How does an antibody grip a surface where greasy side chains lie among carboxylates? Covering the first can pay, while stripping water from the second has a cost unless polar partners replace it. This site on a probable arsenate reductase from Pseudobdellovibrionaceae presents both.

Target sequence: MTWVLLHNPSCSKSREAIEALRSIEGLEVRKYLEDPLDEAELRSLIQKLGTPVSSLVRTKEALFTEAPFDVNSTEKVIQHLAKKPKLMERPILIGSKAAAIGRPFEKIQELLEKN

Starting antibody Fv: VH: EVQLVQSGAEVKKPGESLKISCKGSGYSFVLYRVGWVRQMPGKGLEWMGIIAIFFDITRYSPSFQGQVTISADKSITTAYLQWSSLKASDTAMYYCARAGTGRHRGFDHWGQGTLVTVSS VL: DIVMTQTPLSSPVTLGQPASISCRSSQSLLNKYGVTLLYWLQQRPGQPPRLLIYEASKRASGVPDRFSGSGAGTDFTLKISRVEAEDVGVYYCMQRVQYPYTFGGGTKVEIK

All structures and binding changes here are computed, not measured. Numbering runs sequentially along each chain, without an antibody scheme. Binder residues carry VH or VL, and all others belong to the target.

In the first working design, VH V30, VH L31 and VH F54 cover the patch around T2, V4 and E28, while VH F55 reaches E41, S44 and I94. VH R33 pairs with D35 and E41, and VL Y33 hydrogen-bonds to the A82 backbone.

## Round 1

Problem: Is the variant with VH V30S and VH F54W predicted to bind more tightly than the working design?

Solution: No; predicted binding is far weaker. VH V30 normally rests against T2 and E28, and VH F54 against T2, V4, I94 and G95. The variant cannot be placed reliably, so lost nonpolar contact and crowding by tryptophan are only possibilities.

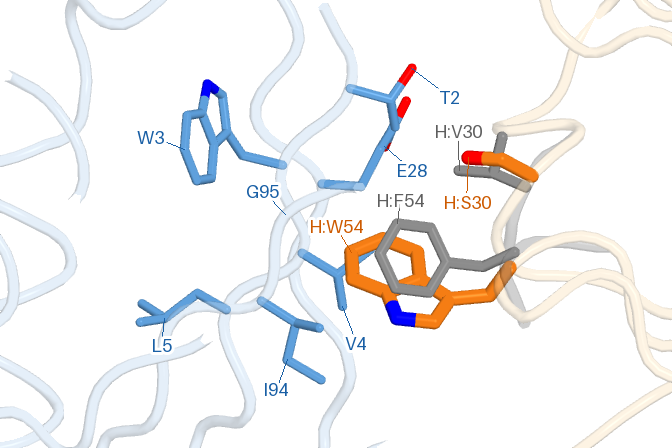
VH F54W and VH V30S overlaid on the earlier pose near T2, V4, E28 and I94, with old side chains gray, new ones orange and target residues blue. The close-ups each come from a single predicted structure, whose polar contacts are dashed; the text follows the consensus of the predictions, so the two can differ.

## Round 2

Problem: Suppose VH V34M and VL L37A are introduced. What happens to binding?

Solution: It is predicted to improve, and both swaps enter the working design. Neither position holds a steady target contact before or after, but VL Y33 now leans on P36. The benefit may come indirectly, through loop positioning.

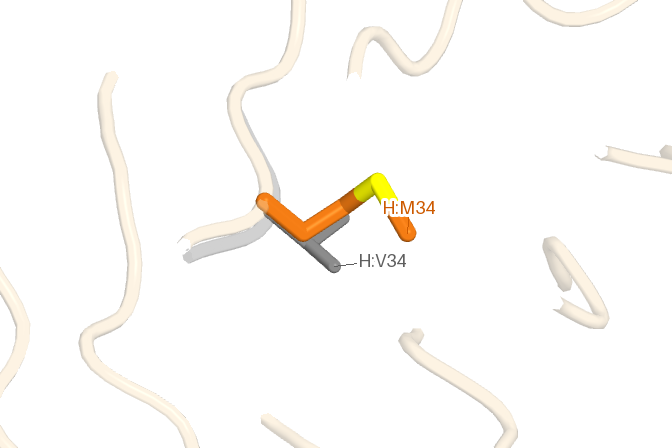
VH V34M, with no target residue near enough to draw.

## Round 3

Problem: Up, down, or flat: how do VH F55M and VL Y33F affect predicted binding?

Solution: Down, sharply. Methionine keeps E41 and I94 but loses S44. Phenylalanine at VL 33 still meets P36 but, lacking a hydroxyl, gives up the hydrogen bond to A82. Either loss could matter.

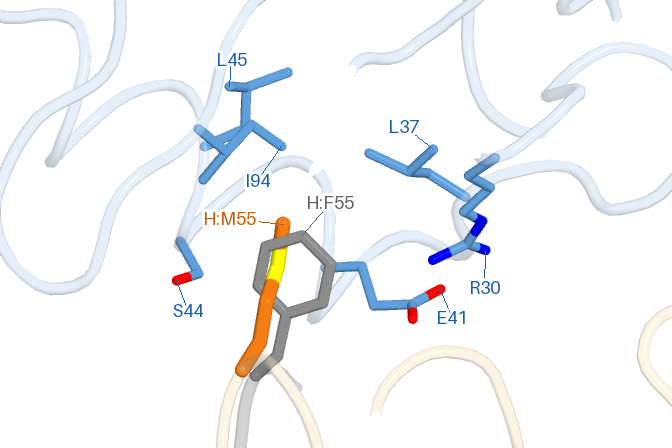
VH F55M beside E41, S44 and I94.

## Round 4

Problem: Do VH G102E and VL R96S tighten modelled binding?

Solution: Yes, and both are carried forward. The glycine only grazes E34 and D35, whereas the glutamate hydrogen-bonds to D35 through a backbone contact and lies against P36, though near the like-charged D38. VH T101 also gains D35, and VH R105 forms a salt bridge with D38. VL 96 has no steady contact either way, and neither swap can take sole credit.

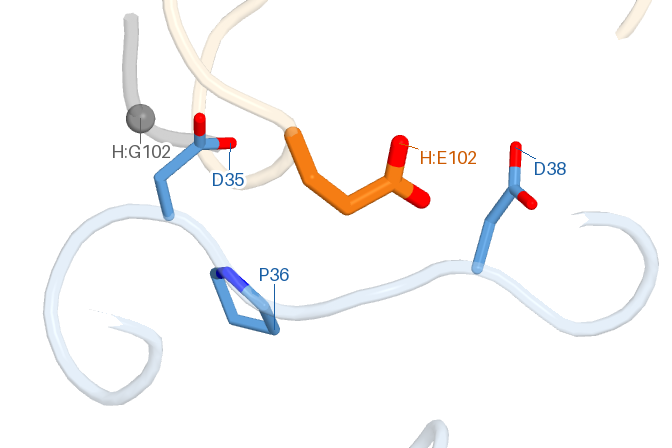
VH G102E near D35, P36 and D38, with the old binder overlaid on the new pose.

## Round 5

Problem: Suppose we make VH L31N, VH R103V and VL Y33W. How does binding respond?

Solution: It is expected to weaken greatly. Asparagine trades leucine's packing against V4, E28, V29 and R30 for a hydrogen bond to the V29 backbone. Valine loses arginine's bond to the L33 backbone and scarcely reaches P36. Tryptophan merely brushes A82, without tyrosine's hydrogen bond or P36 contact.

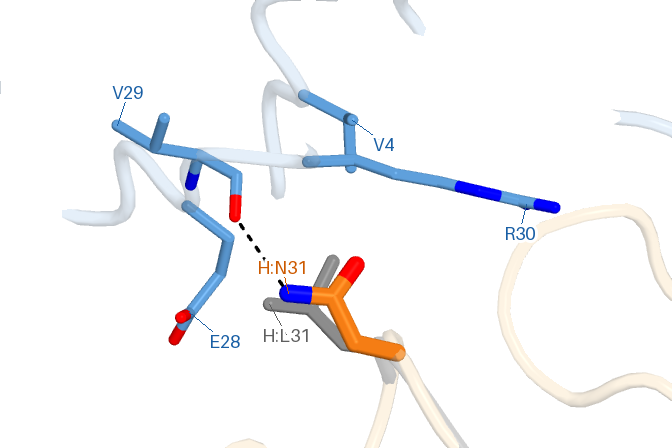
VH L31N among V4, E28, V29 and R30.

## Round 6

Problem: Up, down, or flat: where do VH L31V and VH E102M send computed binding?

Solution: Far down. The shorter valine retains only V4, suggesting that leucine's reach matters. But methionine also loses the D35 bond and P36 packing, just skimming E34, while VH R103 stops packing against P36 and VH R105 loses its D38 bridge.

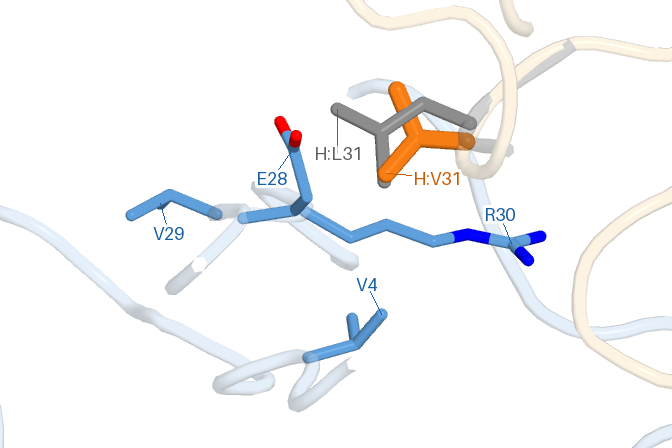
VH L31V beside V4, E28, V29 and R30.

## Round 7

Problem: Is the variant with VH R103V and VL Y33V expected to bind more tightly?

Solution: No, more weakly. VH V103 settles against E34 in place of L33 and P36. VL V33 loses the A82 bond and only grazes L33 and P36. Elsewhere, VH E102 loses its hold on D35 and P36, and VH F55 leaves L37. Small valines probably cannot span the same gaps.

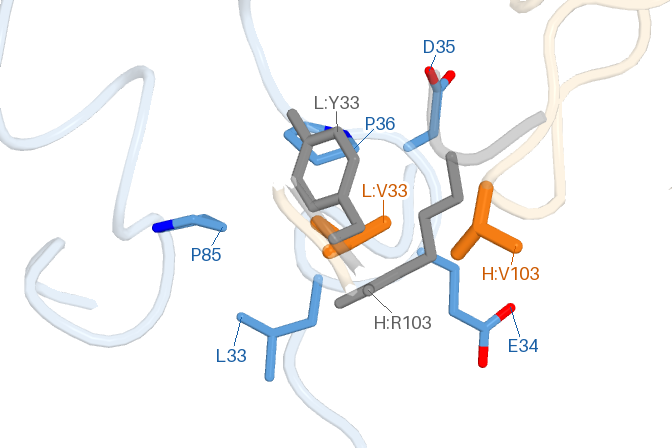
VH R103V and VL Y33V near L33, E34 and P36, with the old binder overlaid on the new pose.

## Round 8

Problem: Suppose VH S28H, VH F55Q and VH T101H arrive together. What becomes of binding?

Solution: The prediction is much weaker, with no dependable pose. The original residues respectively hydrogen-bond to E28, cover L37, E41, S44 and I94, and rest on D35. Bulky histidines may fit poorly, and glutamine may be too polar to replace the ring.

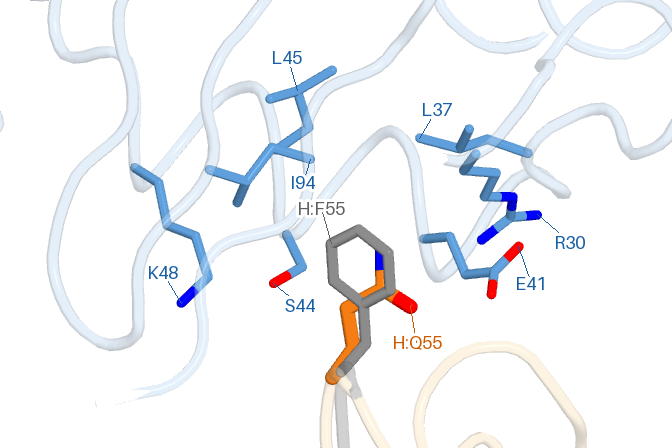
VH F55Q overlaid on the earlier pose near L37, E41, S44 and I94.

## Round 9

Problem: Up, down, or flat: what is predicted for VH L31E with VH R103W?

Solution: Down, steeply, and the bound arrangement is uncertain. Glutamate would put a negative charge where leucine meets nonpolar V4 and acidic E28. Tryptophan might not reproduce arginine's bond to the L33 backbone. Both explanations are inferences.

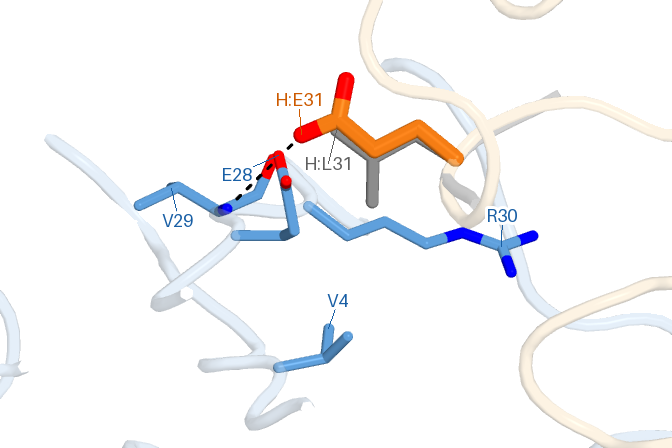
VH L31E with V4, E28, V29 and R30.

## Round 10

Problem: Do VH Y32H, VH E102G and VH H104S give tighter predicted binding?

Solution: Yes, and this becomes the working design. Glycine keeps the backbone bond to D35, shedding both P36 packing and the charge beside D38. The other swapped positions make no steady contact. VH R33 switches its salt bridge from D35 to D38, and VH R105 picks up D35, though it nears the positive R30. Contacts of VH L31 with V29 and VH F55 with L37 lapse.

Relief of repulsion may help, but it is not isolated. The D35 bond from round 4 evidently needs no glutamate.

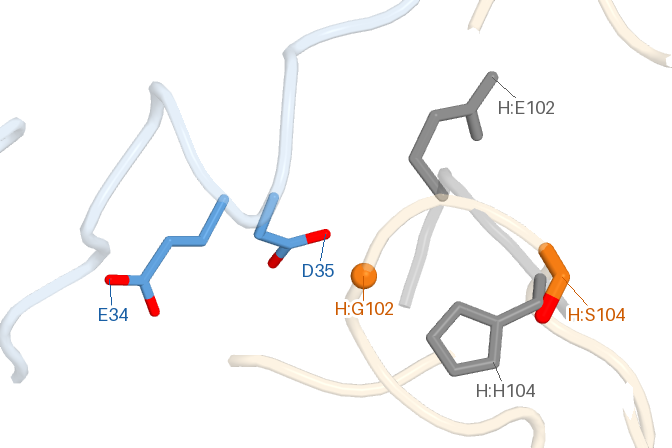
VH E102G and VH H104S near E34 and D35, with the old binder overlaid on the new pose.

## Round 11

Problem: Suppose we introduce VH A52G and VH F55Y. What happens to binding?

Solution: It is predicted to fall a long way. Glycine loses alanine's faint touch on E41. Tyrosine keeps E41 and I94 and hydrogen-bonds to R30, but loses S44, while VH R105 regains its D38 bridge. Perhaps burying a hydroxyl or loosening the loop costs more than these new bonds return.

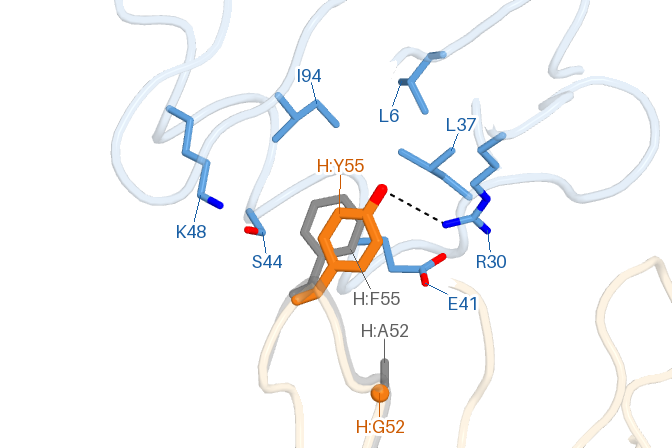
VH F55Y and VH A52G near R30, E41, S44 and I94.

## Round 12

Problem: Up, down, or flat: how do VH V30L, VH F54V and VH R105Y move modelled binding?

Solution: Down, heavily. Leucine adds V4, and VH L31 and VH F55 also gain packing. Yet valine keeps only V4, abandoning T2, I94 and G95, and tyrosine loses arginine's D35 salt bridge and P36 backbone bond. These losses plausibly outweigh the gains.

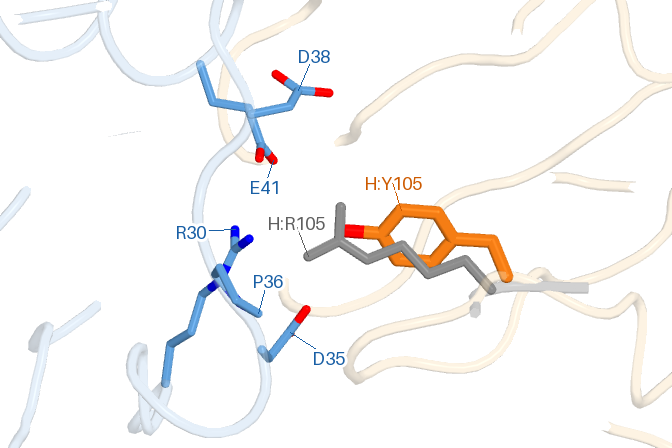
VH R105Y near R30, D35, P36 and D38.

## Round 13

Problem: Is the variant with VH F55R, VH G102Y and VL K32N computed to bind more tightly?

Solution: No, far more weakly, and no trustworthy pose emerges. Arginine may suit the ring's place against I94 poorly despite nearby E41, and tyrosine may disturb the backbone bond to D35. The replaced lysine only brushes A82.

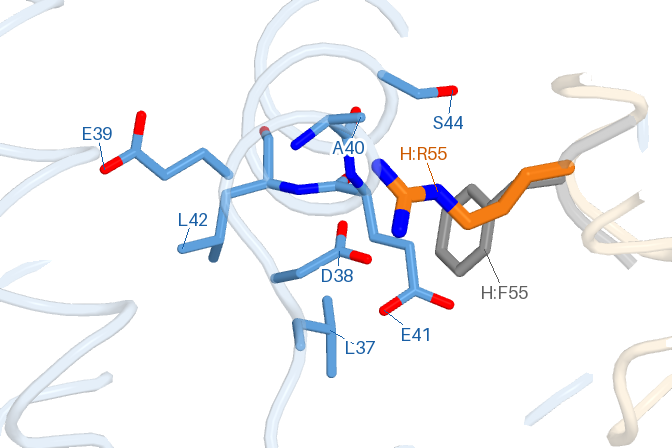
VH F55R overlaid on the earlier pose near L37, E41 and S44.

## Round 14

Problem: Suppose VH A52T and VH G102K are made. What does binding do?

Solution: Little change is predicted, so the working design stays. Threonine turns a faint E41 contact into packing and VH F55 gains K48, while lysine loses glycine's D35 bond and finds no steady partner. Gains and losses may cancel.

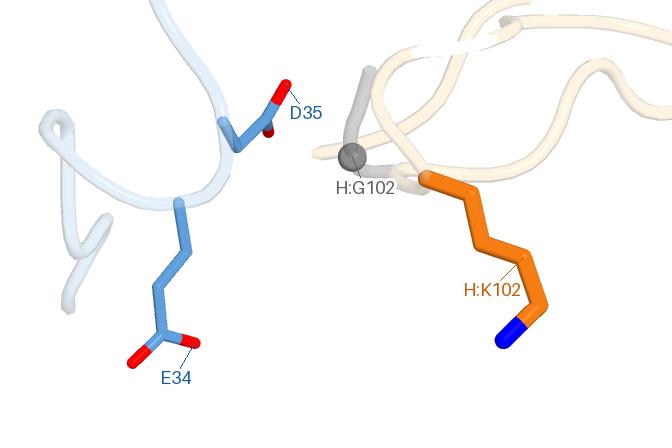
VH G102K near E34 and D35.

## What the target asks for

The best design comes from round 10 and is predicted to bind far better than the start, with a confidently modelled interface. It carries VH Y32H, VH V34M, VH H104S, VL L37A and VL R96S, with VH 102 back at glycine.

Final sequence: VH: EVQLVQSGAEVKKPGESLKISCKGSGYSFVLHRMGWVRQMPGKGLEWMGIIAIFFDITRYSPSFQGQVTISADKSITTAYLQWSSLKASDTAMYYCARAGTGRSRGFDHWGQGTLVTVSS VL: DIVMTQTPLSSPVTLGQPASISCRSSQSLLNKYGVTALYWLQQRPGQPPRLLIYEASKRASGVPDRFSGSGAGTDFTLKISRVEAEDVGVYYCMQSVQYPYTFGGGTKVEIK

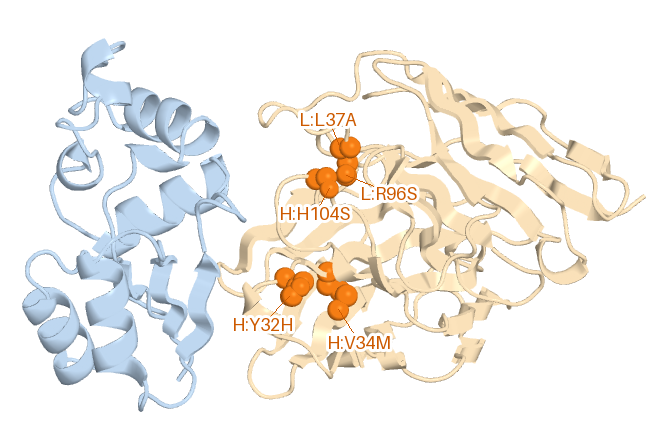
The final complex, with the target pale blue, the binder pale orange and side chains that differ from the start as orange spheres.

None of the retained swaps touches the target steadily, so any benefit they bring is probably indirect. Because swaps always come in groups, preferences at single positions remain inferences.

Over the patch around T2, V4 and I94, the predictions favor nonpolar side chains: valine at VH 30, leucine at VH 31 and phenylalanines at VH 54 and VH 55. For D35, D38 and E41 they favor arginines at VH 33 and VH 105. Around P36 they favor VH R103 and VL Y33, which combine packing with hydrogen bonds to the target backbone, and glycine suffices at VH 102 to bond with D35.

They disfavor combinations that shrink the nonpolar residues or make them polar, replace either phenylalanine, or remove the hydrogen-bonding groups around P36, even when new contacts appear elsewhere.